# Mutating an antibody Fv against Gp172

Target, Gp172: MEENQIKLLLMNQRSEYLIGKVTELDEEPSILIEKCYEVTGEDTMIPFPKYSSQRDVFLTSENILSILDPTPKLLEIYNKL

Starting Fv: VH: QVQLQESGPGLVKPSETLSLTCTVSGFSVSGYLLHWVRQAPGKGLEWLGVIYNSRYTFYNTPFTSRLTISVDTSKNQFSLKLSSVTAADTAVYYCARLPGKDGAHWGQGTLVTVSS VL: EIVLTQSPDFQSVTPKEKVTITCRASQSVSKYLHWYQQKPDQSPKLLIKHATELISGIPSRFSGSGSGTDFTLTINSLEAEDAATYYCQQSLSLPRTFGQGTKLEIK

Predicted structure:
């Protein structure tokens, strides 16, 4: 159910790939990403956002280009965090 | 089918805490952004804050020091507490789901009067 | 904070006439602008969501247009029951904000 919601977000007009637990909401900002990290390599990620301890982030759907499944390697690393 | 209903005392003394509960049916409080909005007599609508589940809240700037919104998932309710009230807090208080894919849903509103 | 400014504040209108109410946002809200009708002692009633989407059960004489910063609610042939206060509301950002309201009366 909710456990299959670890997703990779490709941001519109931005370079960051974000990974976290994604929930799509009925109302804008309609994308909640929890325990959010930025993917920086095939097997590396850092906390996101930078300069904040906040890890649960609401994003507007217009800022998301695509919601994707992470590679098995990224998912494995994410689940050990 | 979707319904929200405010409840709580209609009269609160100055300096005390205003406390209201919204009881919902037709949906789970844990699945939606849930809002409090108020309207002073003869005035416009004023957004107070929002909660998602029991983990995310955002309060409108004038209220950040006095407002608490919370959720009770076992009762399918969410609540508002506004501390240190004055006559300026006299208003009709609404709980709501604001517009999304399923439209909007508002409670009937409850008048709270702050008076000695 | 996104400020919504409605125009006019008040309008007295003859039945059957066309009424136009505007809402201007201090910065773009994309399509995330909604219109409500509120009658005395009632909660707000959603008329239009996402700038142009008419809500089921709302008469077709109501329509909305615009995007970005400039939005319009139109009542094509005013009826007596349309006497009310109308509010715009944005849902692009937190805090949510409402316009100051437009009161329509029937002559």

The site centred on a target loop running from L25 through the acidic D26, E27 and E28 to P29. Nearby strands supplied hydrophobic L32 and F58 and acidic E34 and D56, and a helix added S61 and E62.

Antibody residues are labelled heavy or light and numbered sequentially along each chain; unlabelled residues belong to Gp172. Each step mutated the template, the best design so far. All structures and effects on binding were computed, so they are plausible guesses rather than measurements.

## Step 1: light S30A

Light S30, in CDR-L1, hydrogen-bonded to E62. With alanine there, the design scored level with the template, which was kept. Alanine only grazed E62, suggesting that the bond was dispensable.

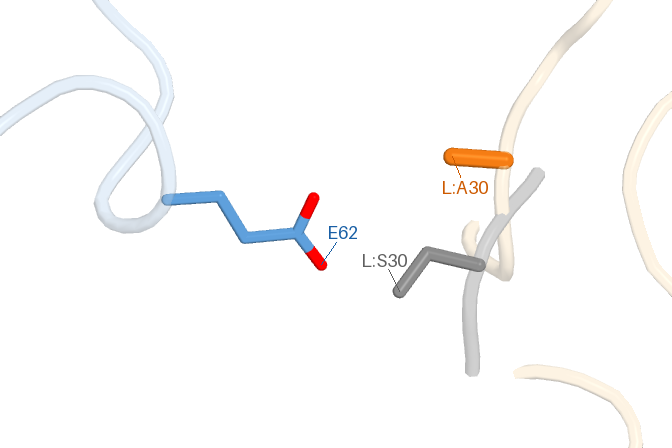
Light S30A is shown near E62, with the old side chain gray, the new one orange and target residues blue. These views use one predicted model apiece and draw its polar contacts as dashes; some don't hold up in repeat predictions, and the text doesn't count them.

## Step 2: heavy L33F + heavy Y56R + light Y32E

Heavy L33 (CDR-H1) lay against L25, E27 and F58, heavy Y56 (CDR-H2) against F58, and light Y32 (CDR-L1) against E28 and E62. The combination ranked lower. The new arginine formed a salt bridge with D56, but the phenylalanine missed F58 and the glutamate sat beside E28. Repulsion between those acids may have contributed, though no mutation was isolated.

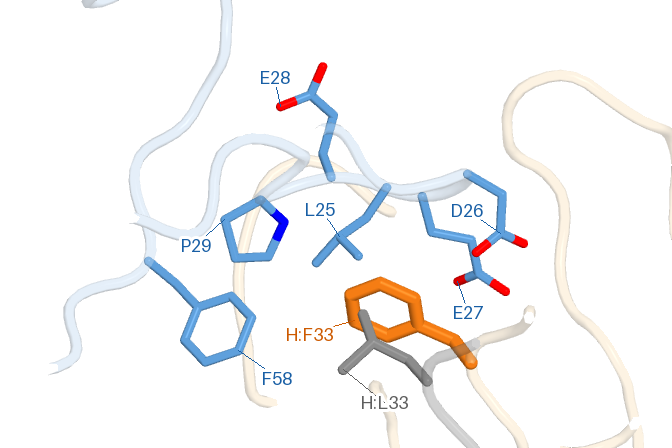
Heavy L33F is shown with target residues L25 to P29 and F58.

## Step 3: heavy L98R

Heavy L98, in CDR-H3, just brushed E27. The arginine variant scored far below the template. It could not be placed reliably on the target; perhaps this position could not accommodate a long, charged side chain, even near acids.

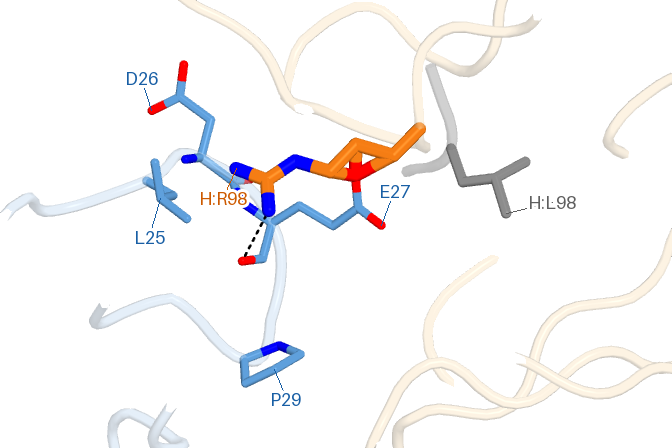
Heavy L98R is shown with L25, D26, E27 and P29.

## Step 4: heavy P99H

Heavy P99 made only glancing contact with E27. Histidine outperformed it in silico, and this design became the template. The new ring rested against E27, heavy L98 gained a backbone hydrogen bond to that glutamate, and light H50 met E28. A closer fit around the acidic loop probably helped.

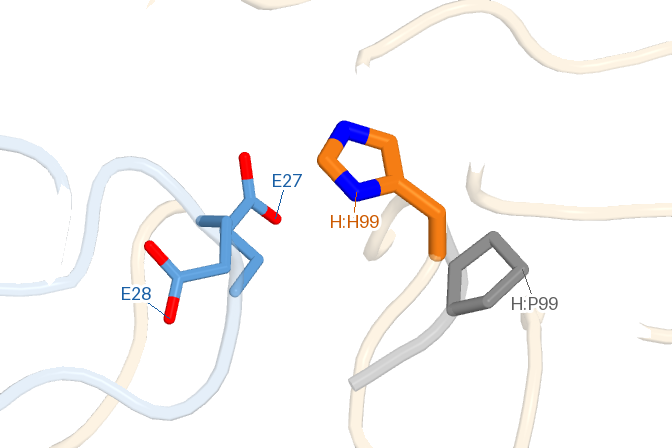
Heavy P99H is shown with E27 and E28.

## Step 5: heavy G100I

Heavy G100 skimmed D26 and E27. Isoleucine ranked far lower and gave no dependable pose. Glycine takes little room and permits unusual backbone angles, either of which CDR-H3 may have needed.

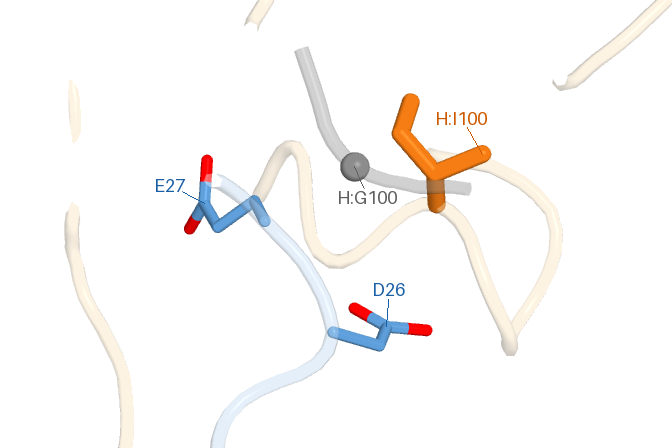
Heavy G100I is shown with D26 and E27.

## Step 6: heavy L33N + heavy Y56A + heavy K101N

Heavy L33 contacted L25, E27 and F58, heavy Y56 covered D56 and F58, and heavy K101 lay against D26 with a backbone hydrogen bond. This set underperformed by a wide margin in silico. Heavy N33 and N101 hydrogen-bonded to E27 and D26 respectively, but heavy N33 lost L25 and F58, and the alanine hardly reached D56. The polar bonds apparently could not replace hydrophobic contact.

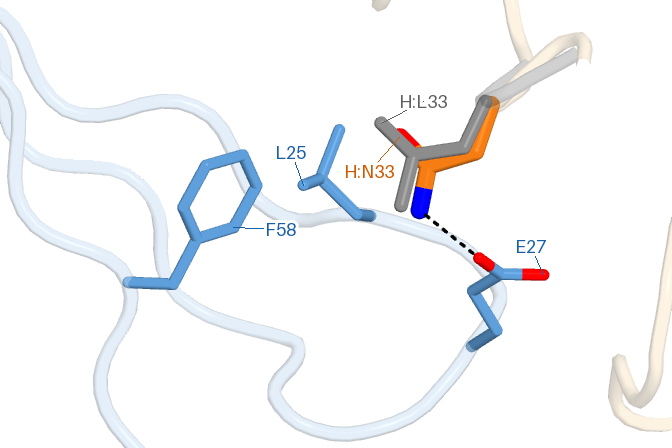
Heavy L33N is shown with L25, E27 and F58.

## Step 7: heavy L33F + heavy H99P + light S91G

Heavy L33 met L25, E27 and F58, heavy H99 leaned on E27, and light S91 (CDR-L3) grazed E28 and P29. The variant scored above the template and replaced it, undoing step 4.

Heavy F33 kept the leucine's partners, while the restored proline only brushed E27, and the glycine E28. Heavy Y52 gained contact with L32 and F58, and heavy H35 with E27. The larger ring and the room left by glycine may have improved the fit, but their contributions could not be separated.

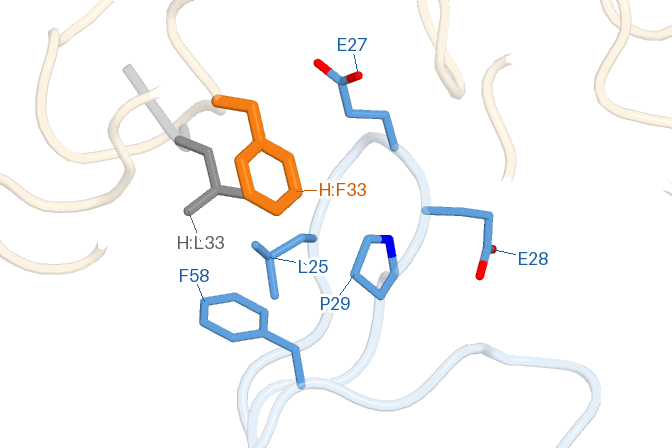
Heavy L33F is shown with L25, E27, E28, P29 and F58.

## Step 8: heavy F33L + heavy G100S + light S30G

Heavy F33 covered L25, E27 and F58, heavy G100 skimmed D26 and E27, and light S30 bonded to E62. Together these mutations ranked lower. The leucine lost F58 and the glycine lost E62. Serine hydrogen-bonded to D26, but backbone bonds from heavy K101 and D102 to D26 disappeared, which may have been a poor trade.

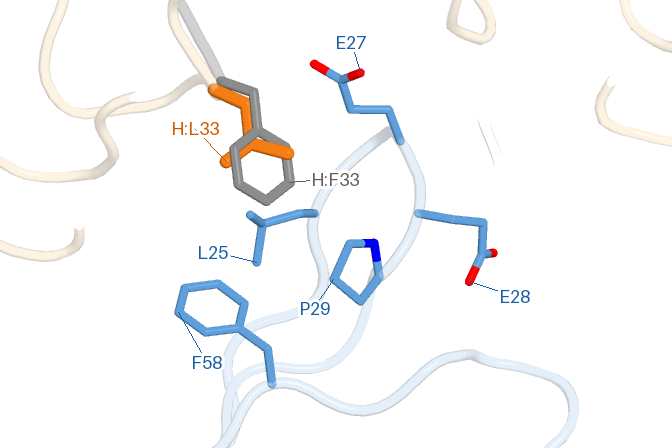
Heavy F33L is shown with L25, E27, E28, P29 and F58.

## Step 9: heavy Y32F + heavy R55Y + light Y32I

Heavy Y32 rested on D26, heavy R55 formed salt bridges with E34 and D56, and light Y32 touched E28. The result scored far below the template. Phenylalanine preserved the D26 contact, but isoleucine left E28, the salt bridges vanished, and heavy Y56 lost its hydrogen bonds to E34 and D56. Disruption of that polar network was a plausible contributor.

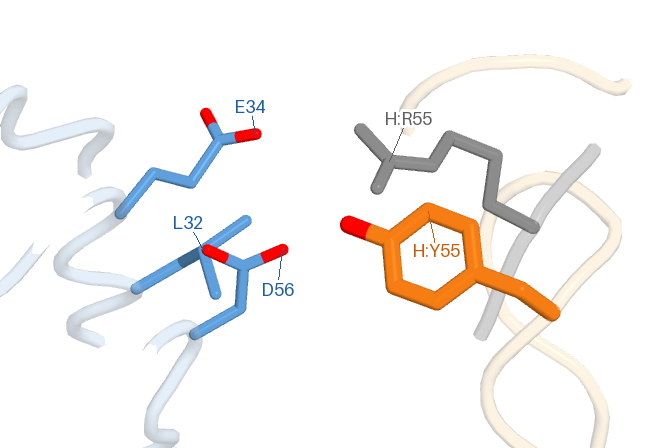
Heavy R55Y is shown with target L32, E34 and D56.

## Step 10: heavy Y56L + heavy G100N + heavy D102N

Heavy Y56 lay across L32, D56 and F58 and hydrogen-bonded to E34 and D56. Heavy G100 brushed D26 and E27, and heavy D102 made a backbone bond to D26. The design ranked far lower. Leucine retained only L32 and F58, heavy N100 pressed against D26, and heavy N102 lost steady contact. Missing hydrogen bonds and crowding at D26 could both have mattered.

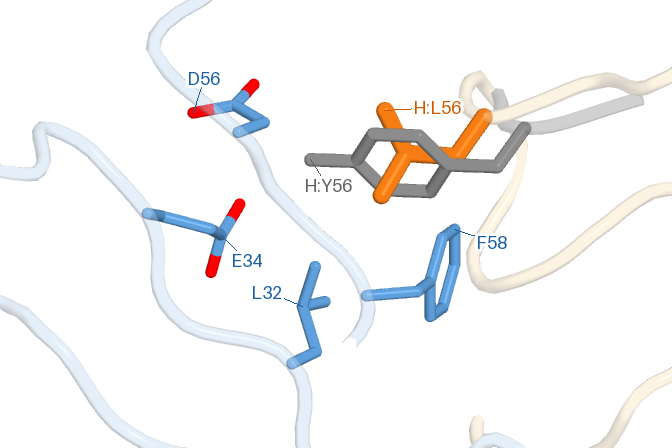
Heavy Y56L is shown with target L32, E34, D56 and F58.

## Step 11: heavy D102G

Heavy D102 made its backbone bond to D26 while holding a negative charge nearby. Glycine scored about the same and was not adopted. The bond survived and the like charge was gone, but heavy R97 lost its salt bridge with D26, possibly cancelling any benefit.

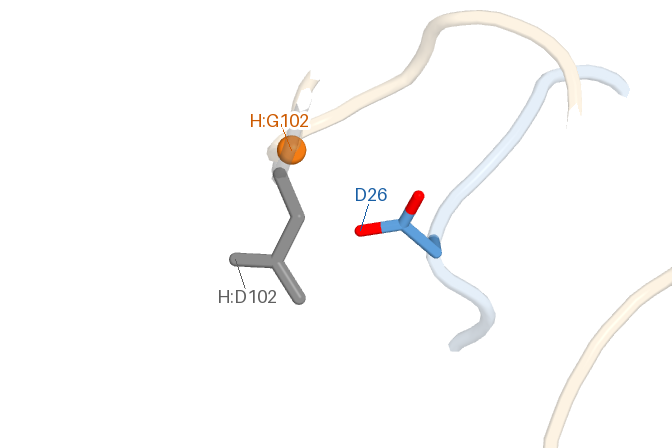
Heavy D102G is shown with D26.

## Step 12: heavy R97Y + light Y32V + light L94I

Heavy R97 paired with D26, light Y32 contacted E28, and light L94 sat against P29. In silico, the variant underperformed. Isoleucine kept P29, but tyrosine scarcely reached D26 and valine scarcely reached E28. Some backbone bonding to D26 also went, so a looser hold on the loop was a likely cause.

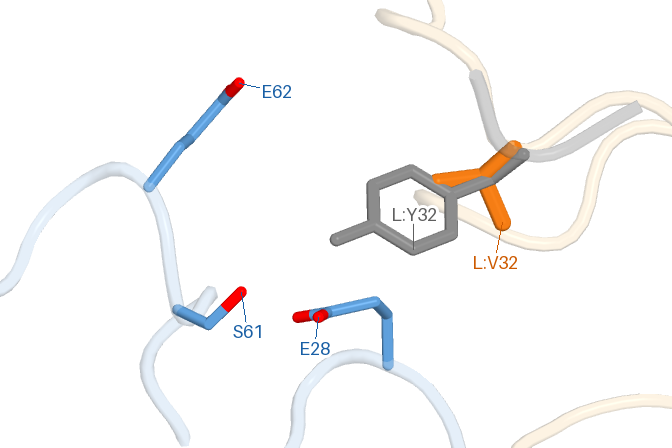
Light Y32V is shown with E28, S61 and E62.

## Step 13: heavy Y56M

Heavy Y56 spanned L32, D56 and F58 while bonding to E34 and D56. Methionine scored below it. The packing partners remained but the hydrogen bonds did not, so this single mutation suggested that tyrosine's hydroxyl, and perhaps its ring shape, mattered.

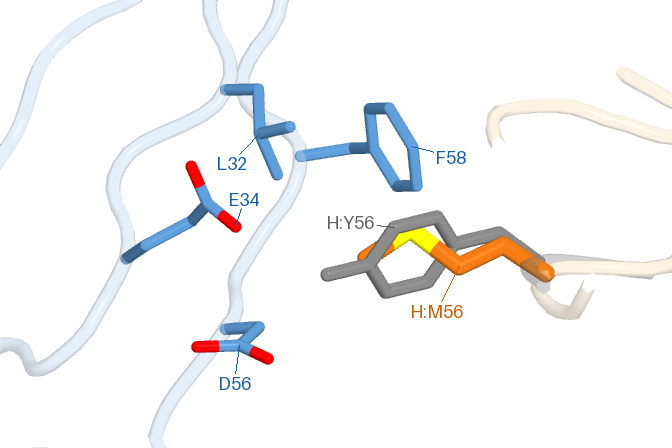
Heavy Y56M is shown with target L32, E34, D56 and F58.

## Step 14: heavy Y56W + heavy L98I + light R96K

Heavy Y56 held those same strand contacts, and heavy L98 grazed E27. Light R96 formed a salt bridge with E27 and bonded to the E28 backbone. The combination ranked lower. Tryptophan covered the strands without hydrogen bonding, isoleucine still grazed E27, and lysine kept only the backbone bond. Either polar loss might have been responsible.

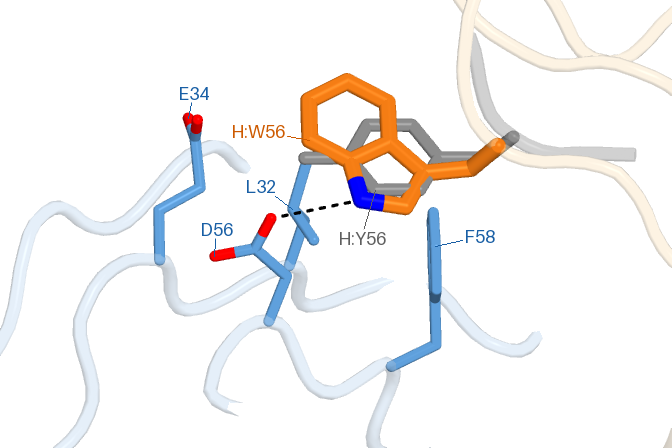
Heavy Y56W is shown with target L32, E34, D56 and F58.

## Step 15: heavy L98G

Heavy L98 had only marginal contact with E27. Glycine left the ranking essentially unchanged, and the template stayed. It gained a backbone bond to E27, perhaps offset by the loss of heavy R97's salt bridge and some backbone bonding at D26.

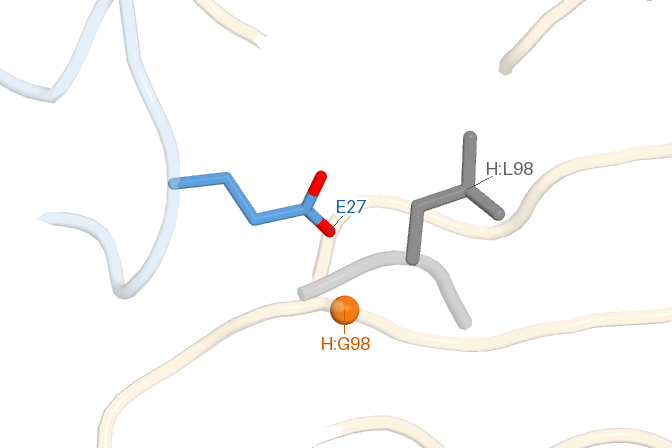
Heavy L98G is shown with E27.

## Step 16: heavy H35N

Heavy H35 lay against E27 and hydrogen-bonded to it. Asparagine performed on a par in silico and was not carried forward. It had no lasting target contact, but heavy F33 reached P29 and heavy K101 settled against D26, which may have compensated.

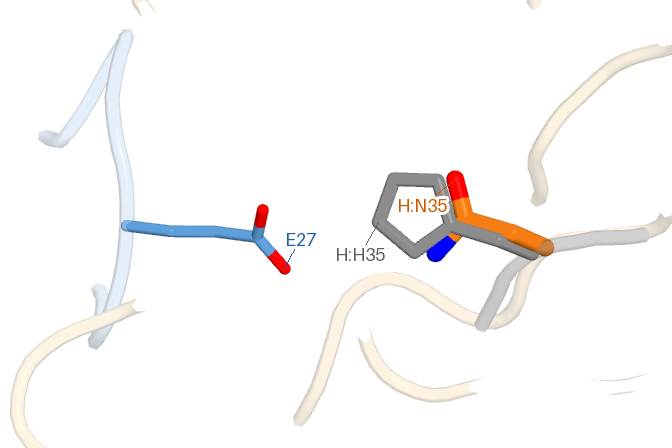
Heavy H35N is shown with E27.

## The resulting design

The best design came from step 7 and ranked far higher than the start, differing from it only by heavy L33F + light S91G.

Final Fv: VH: QVQLQESGPGLVKPSETLSLTCTVSGFSVSGYFLHWVRQAPGKGLEWLGVIYNSRYTFYNTPFTSRLTISVDTSKNQFSLKLSSVTAADTAVYYCARLPGKDGAHWGQGTLVTVSS VL: EIVLTQSPDFQSVTPKEKVTITCRASQSVSKYLHWYQQKPDQSPKLLIKHATELISGIPSRFSGSGSGTDFTLTINSLEAEDAATYYCQQGLSLPRTFGQGTKLEIK

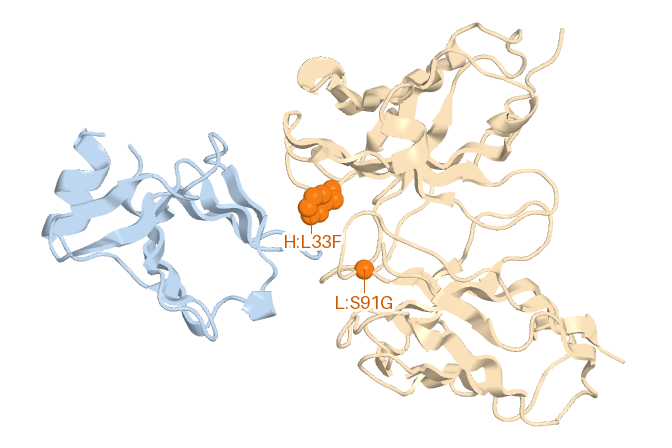
The final complex is shown with Gp172 pale blue, the Fv pale orange and side chains that differ from the start as orange spheres.

## What Gp172 wants from a binder

Over L25, L32 and F58, the predictions favored hydrophobic cover from heavy Y52 and heavy position 33, where phenylalanine did best alongside light G91. At E34 and D56, they favored the positive charge of heavy R55 and the hydrogen-bonding ring of heavy Y56. Every design that replaced this tyrosine ranked lower.

Around the acidic loop, the favored arrangement paired heavy R97 with D26 and light R96 with E27, set light Y32 against E28, and preserved CDR-H3 backbone bonds to D26. Support for these came from combined mutations and was less certain; heavy R97's bridge sometimes vanished without penalty. Heavy position 100 did best as glycine, whereas light S30 and heavy H35, L98 and D102 each tolerated a smaller residue.

The predictions argued against bulk at heavy 100, arginine at heavy 98 and, more tentatively, an acid at light 32 or a polar residue at heavy 33.